The target is subunit C of NADH-quinone oxidoreductase from Actinomycetota, or possibly one domain of it. The site spans a helical patch, neighbouring strands and several loops, and the binder is a helical minibinder of 63 residues.

Target sequence: MSDVSAQIELASPGAVVAEFQHVGELTVEVEKERIVEACRALRDGPSQYVLLSDVTCADFPEEPGRFRLAYQLTSLATGARVRLRAWAGALDPQIESVTSVWPGANWMEREVYDQFGVHFNGHPDLCRILNPLDWEGHPLRRDYPIGGEEVQFSDAV

Starting binder: GPEEDEAERRFYRLLKPFRRMLYERGDFEGMYELSQALQAYFDGDISVLDVIDEIREMRRARQ

In silico complex, binder last:
Amino acid sequence: MSDVSAQIELASPGAVVAEFQHVGELTVEVEKERIVEACRALRDGPSQYVLLSDVTCADFPEEPGRFRLAYQLTSLATGARVRLRAWAGALDPQIESVTSVWPGANWMEREVYDQFGVHFNGHPDLCRILNPLDWEGHPLRRDYPIGGEEVQFSDAV
Amino acid sequence: GPEEDEAERRFYRLLKPFRRMLYERGDFEGMYELSQALQAYFDGDISVLDVIDEIREMRRARQ
Repeated sequence: MSDVSAQIELASPGAVVAEFQHVGELTVEVEKERIVEACRALRDGPSQYVLLSDVTCADFPEEPGRFRLAYQLTSLATGARVRLRAWAGALDPQIESVTSVWPGANWMEREVYDQFGVHFNGHPDLCRILNPLDWEGHPLRRDYPIGGEEVQFSDAV
Repeated sequence: GPEEDEAERRFYRLLKPFRRMLYERGDFEGMYELSQALQAYFDGDISVLDVIDEIREMRRARQ
């Protein structure tokens, strides 16, 4: 178990589902109900992951959790990077907002909401930011045929 | 309202590639400075124009 996973488990026992090494980059999968505790543990822990560089989402229709969130964390103190992953759920995709940990997560979570329809509980102003406000639905959820893992991007214009 | 929402969209489109550039360069101090400005904006302490000015200064310094 990595030091990162150990720090998360110390703060939130049972939070870590799995860990992966990928071309020298550590990824830690956590239970979605524990995402804020995990993030806070790493921000406040010895390595001080004070930078949230990105929040992204991928749609895997055949996975039970369907929408996989990724949080890119960077430590100023050490230069270390780690990715946290969590599955938001298929039928009612939701996860706690990490804006309580990094206020800068605000617009990145709005982008995920806009594109995928994942709800971030506790977000102070969850509304669209890339698509027009009058855009109907969340394109991938409504138009999703069986077999696709694709994310709609602006190249469809 | 609608004008404010449109300004946020335009600003976010400026912000994304700039954050990506800082990340790819490993400019962690720049990323931290930007995150502090965004925090102040979301707390209501500064305007989106103040964040835009910060981005412009950071771009200028890196040319």

Every structure here is predicted, and every binding outcome is inferred from those predictions rather than measured.

### Step 1: Y12I

Next to the starting design, the Y12I variant is predicted to bind worse. Y12, on binder helix 1, lies against target W107, E111, I129 and L130 and hydrogen-bonds to E111. Isoleucine has neither the ring nor the hydroxyl, which may be why the variant cannot be placed reliably.

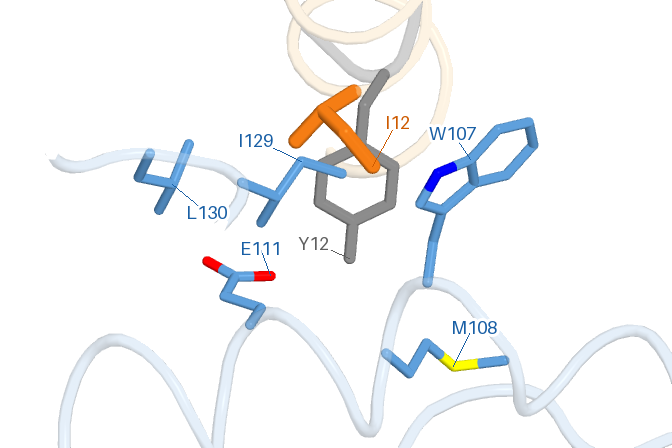
Y12I beside target W107, E111, I129 and L130, with the old side chain gray, the new one orange and target residues blue. Only one of the repeated predictions is pictured each time, with dashes for its possible hydrogen bonds; only those that persist from model to model count as bonds in the text.

### Step 2: F28S

In the predictions, F28S appears to compromise binding. F28, on binder helix 2, rests on target T74, G79 and R81. The variant's pose is uncertain, but a small polar serine probably leaves that surface uncovered.

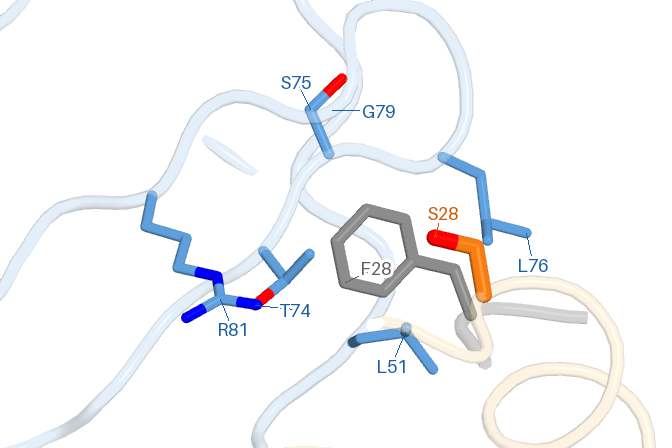
F28S laid onto the earlier pose, near target T74, G79 and R81.

### Step 3: E29I

Carrying E29I, the binder has a modelled interaction that roughly matches the current lead's. E29 on helix 2 only grazes target L76, and isoleucine finds no lasting contact, so little seems at stake. The glutamate stays.

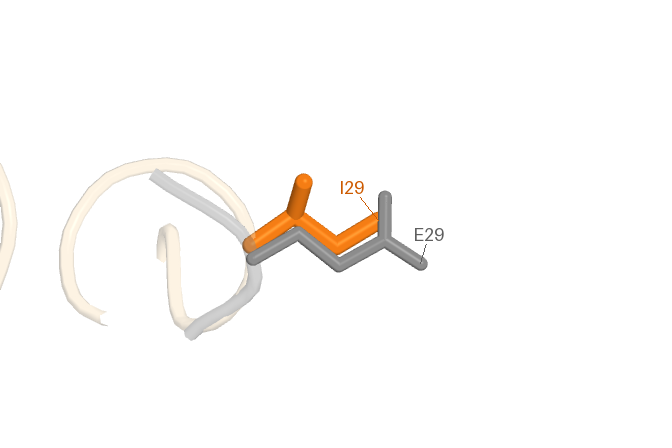
E29I, with no target residue near enough to draw.

### Step 4: Y23F

Introduce Y23F and you get a predicted decline in binding. Y23 on binder helix 1 sits against target S53. Removing just its hydroxyl leaves the pose in doubt, suggesting a polar role that this packing contact alone doesn't explain.

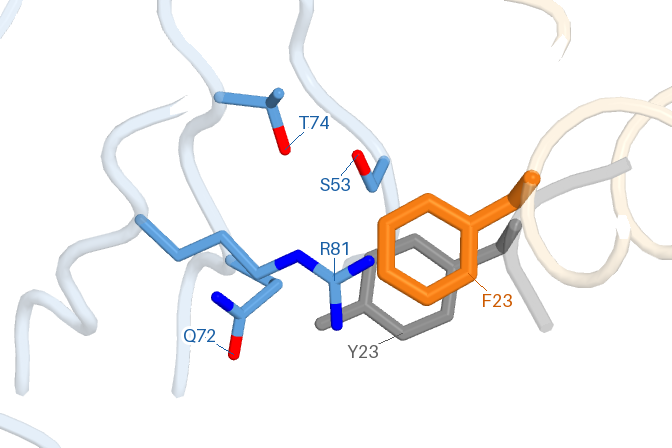
Y23F near target S53, Q72, T74 and R81.

### Step 5: L15Y

Compared with the current lead, L15Y is expected to bind better. Both leucine and tyrosine meet target W107 from binder helix 1, but an aromatic ring plausibly offers the tryptophan a broader surface. L15Y is carried forward.

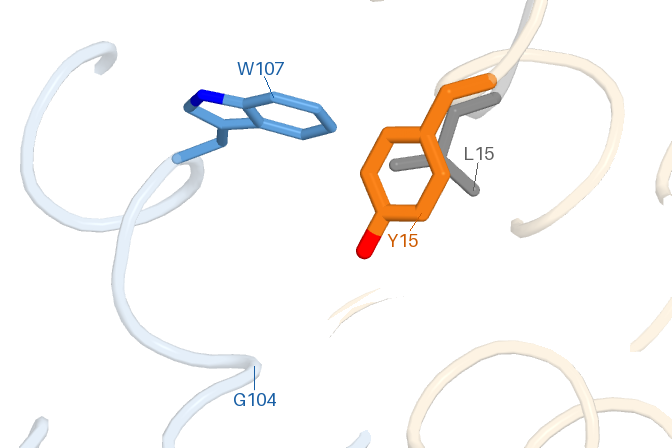
L15Y beside target G104 and W107.

### Step 6: F11M

By the calculations, F11M appears to weaken binding. F11 on binder helix 1 also touches target W107, whereas the methionine variant has no dependable placement. A flexible chain may support the indole less well than a rigid ring, and F11 stays.

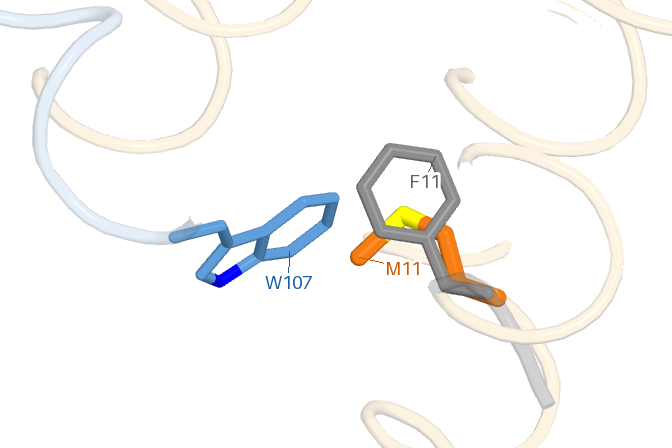
F11M next to target W107.

### Step 7: Y12H

With Y12H, the computed interaction is weaker than the current lead's, and the binding geometry is unresolved. Histidine is aromatic and can hydrogen-bond, but it may be too short to reach target E111 while covering W107, I129 and L130 as tyrosine does.

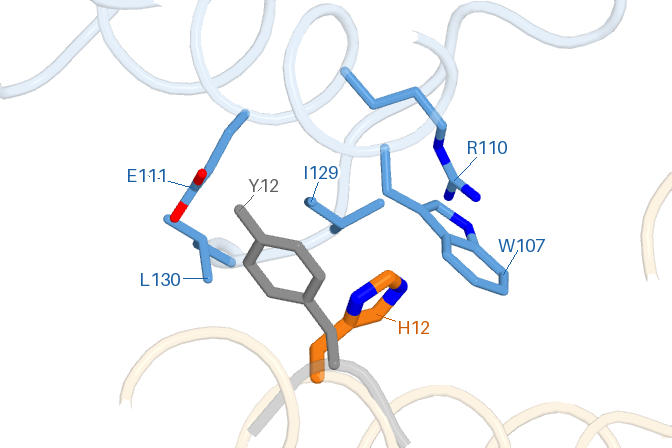
Y12H among target W107, E111, I129 and L130.

### Step 8: F28M

Make the F28M edit and predicted binding hardly shifts. In the current lead, F28 contacts target L51, T74 and R81; methionine touches T74 and L76. Binder M31 also loses target S53, and binder Y32 loses target V50. Another hydrophobic side chain seems tolerable here, but the edit is not kept.

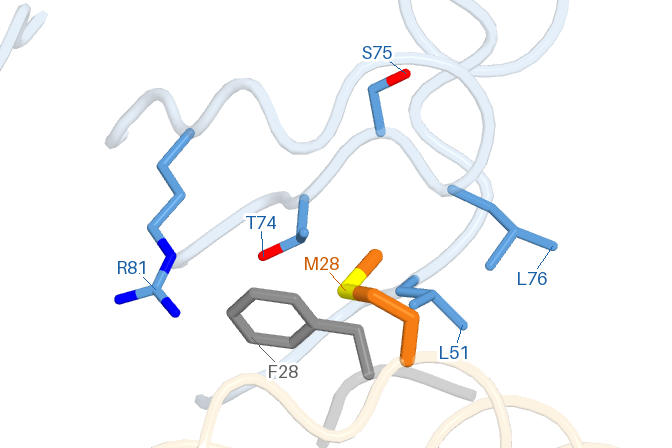
F28M near target L51, T74, L76 and R81.

### Step 9: Y12F

Against the current lead, Y12F is predicted to bind worse, with no trustworthy pose. Phenylalanine keeps the ring but cannot hydrogen-bond to target E111, which suggests that the hydroxyl itself matters.

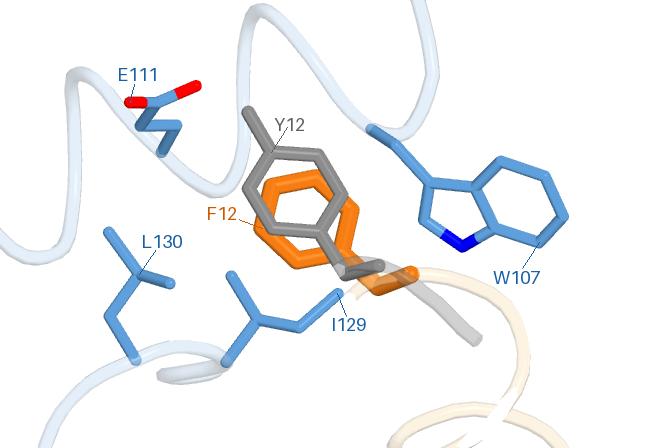
Y12F beside target W107, E111, I129 and L130.

### Step 10: Q39W

As modelled, Q39W appears to hurt binding. Q39 on binder helix 2 leans on target P103. Tryptophan can pack well on proline, but its bulk may not fit here, and the variant's placement is too uncertain to tell.

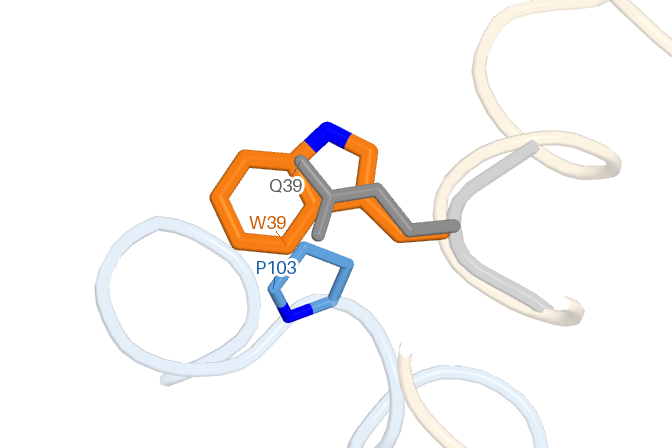
Q39W next to target P103.

### Step 11: E8M

Carrying E8M, the binder is expected to hold the target more weakly than the current lead does. E8 on helix 1 forms a salt bridge with target R110, though it also lies near the negative target D125. Methionine yields no clear pose, so losing the bridge probably outweighs any relief from repulsion.

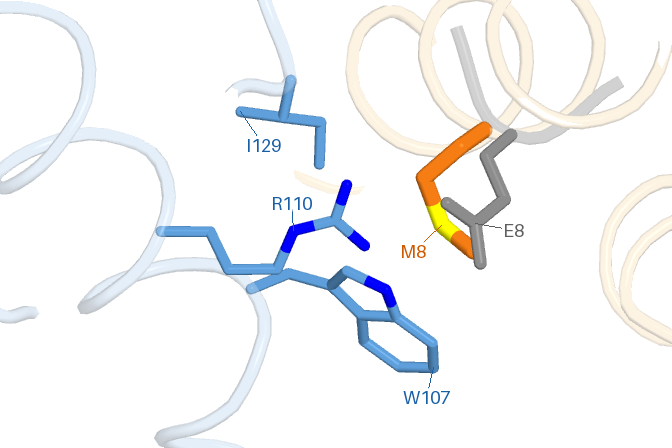
E8M near target W107, R110 and I129.

### Step 12: L38Y

Introduce L38Y and predicted binding drops sharply. L38 on binder helix 2 contacts target W107, as do binder F11, Y12 and Y15. The variant cannot be positioned with confidence, perhaps because another large ring overcrowds this cluster.

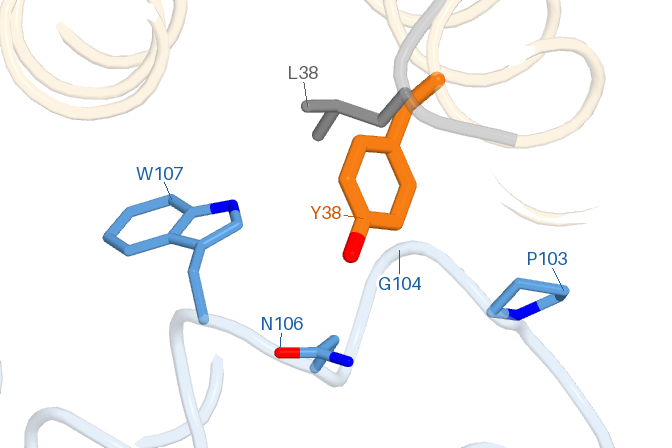
L38Y beside target P103, G104, N106 and W107.

### Step 13: D5R

Next to the current lead, D5R binds better in the predictions. D5 on binder helix 1 simply touches target L133. Arginine keeps that contact, reaches target C127 and forms a salt bridge with target D125, while binder R9 gains packing on target L130. These gains seem to outweigh having the positive target R110 nearby. D5R joins L15Y in the lead.

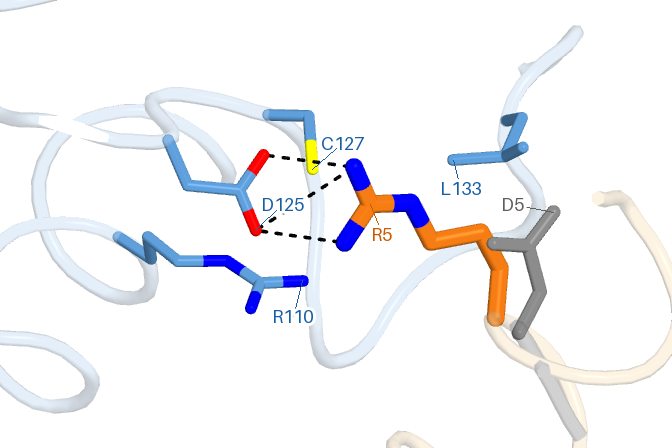
D5R among target R110, D125, C127 and L133.

### Step 14: Y12E

Per the calculations, Y12E appears to damage binding severely, leaving no credible pose. It removes the ring that lies on target W107, I129 and L130, and it likely puts a negative charge beside target E111, where tyrosine donates a hydrogen bond.

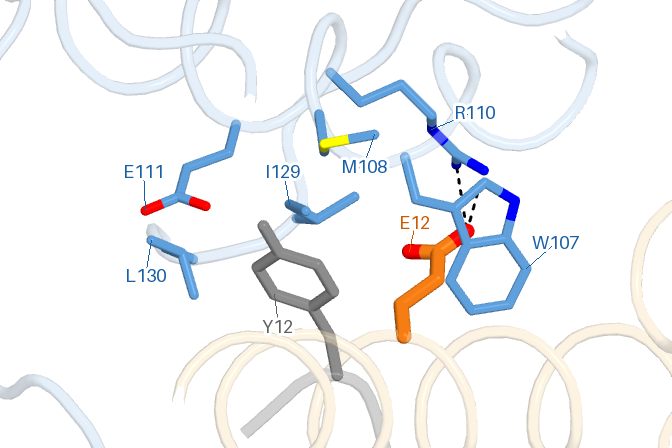
Y12E near target W107, R110, E111, I129 and L130.

### Step 15: F28L

With F28L, the modelled interaction is far stronger than the current lead's. Leucine touches target G79 in place of phenylalanine's contacts with L51, T74 and R81. Meanwhile binder Y23 gains packing and a hydrogen bond with target Q72, plus a backbone hydrogen bond to target R81.

There are losses too: binder R13 gives up its hydrogen bond to the target L130 backbone, and binder M31 and Y32 leave target S53 and V50, respectively. One reading is that the smaller hydrophobic side chain lets the binder settle differently against the strands, bringing Y23 to its polar partners. F28L is carried forward.

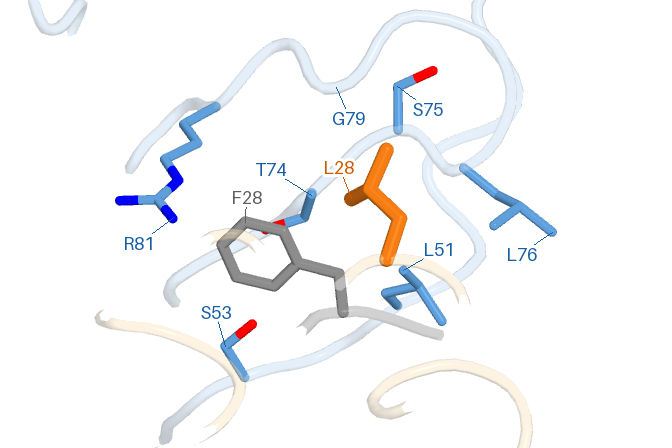
F28L beside target L51, T74, G79 and R81.

### Step 16: L38V

Make the L38V edit and you get a predicted improvement in binding. Valine touches target W107 just as leucine does, so the contacts alone don't explain it. Given the tyrosine result, a compact side chain may leave the surrounding rings more room. L38V enters the lead.

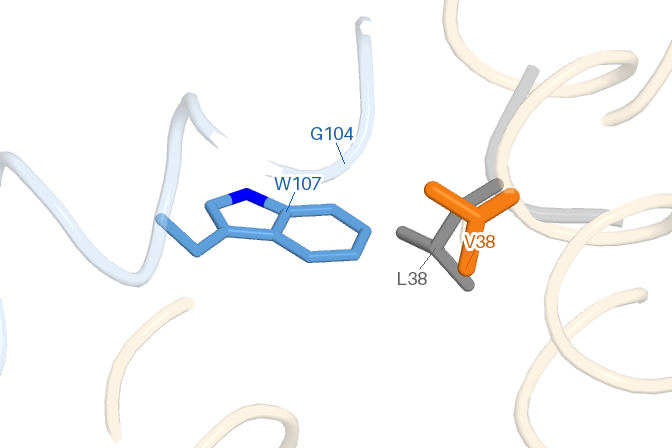
L38V near target G104 and W107.

### Step 17: R20K

Compared with the current lead, R20K is expected to bind about equally well. Either residue forms a salt bridge from binder helix 1 to target D54, so the two positive groups look interchangeable. R20 stays.

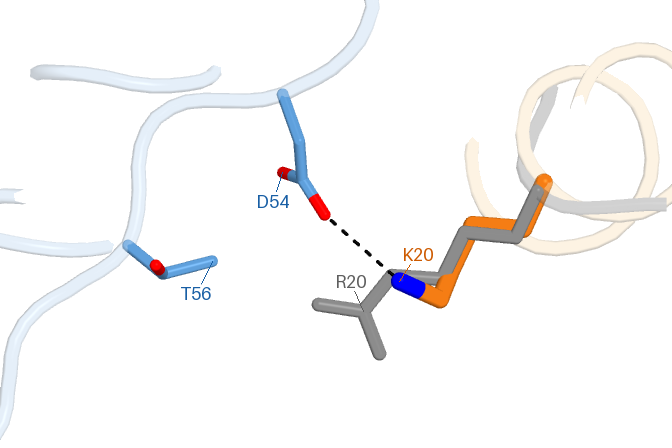
R20K beside target D54 and T56.

### Step 18: V51L

In the predictions, V51L appears neutral. V51 on binder helix 3 has no persistent target contact. Leucine reaches target W107, but binder R5 loses target L133 and binder Q39 loses target P103, which may cancel the gain. V51 stays.

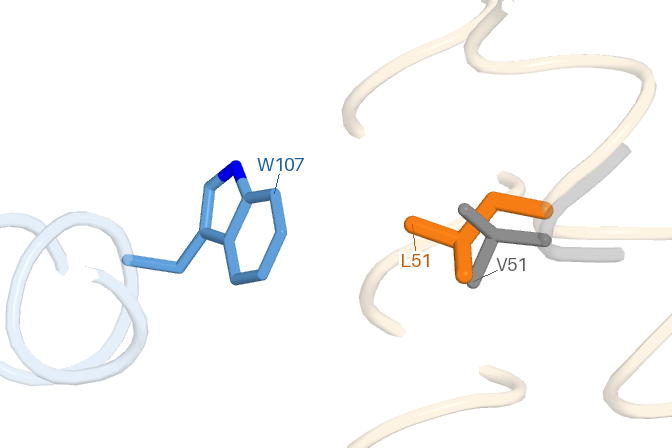
V51L next to target W107.

### What the target wants

The best design in the series carries D5R, L15Y, F28L and L38V, and it is predicted to bind far better than the start, with a confidently modelled interface.

Final binder: GPEEREAERRFYRLYKPFRRMLYERGDLEGMYELSQAVQAYFDGDISVLDVIDEIREMRRARQ

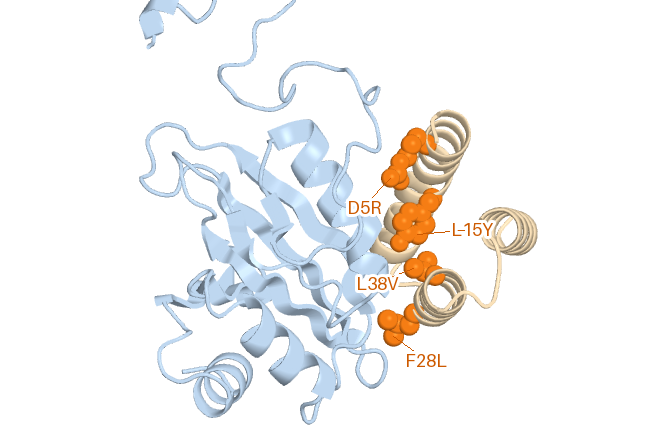
The whole final complex, with the target pale blue, the binder pale orange and side chains that differ from the start as orange spheres.

The predictions favor a largely aromatic enclosure for target W107, built from binder F11, Y12, Y15, Y41 and F42, with a compact valine at 38. Positions 41 and 42 were not varied, so their role rests on contacts alone. Position 12 prefers tyrosine to every replacement tried, probably because it combines ring packing with a hydrogen bond to target E111.

Against the strands, the predictions favor a medium-sized hydrophobic residue at binder position 28, with leucine the best tried, and a tyrosine at 23 that can hydrogen-bond to target Q72 and R81. Around these contacts they favor complementary charges: binder R5 with target D125, binder E8 with target R110, binder K16 with target E111, and binder R19 and R20 (or K20) with target D54.

On the same computed evidence, avoid a negative charge at binder position 12, large rings at 38 or 39, and a small polar residue at 28. Keep the ring at 11, the acid at 8 and the hydroxyls at 12 and 23.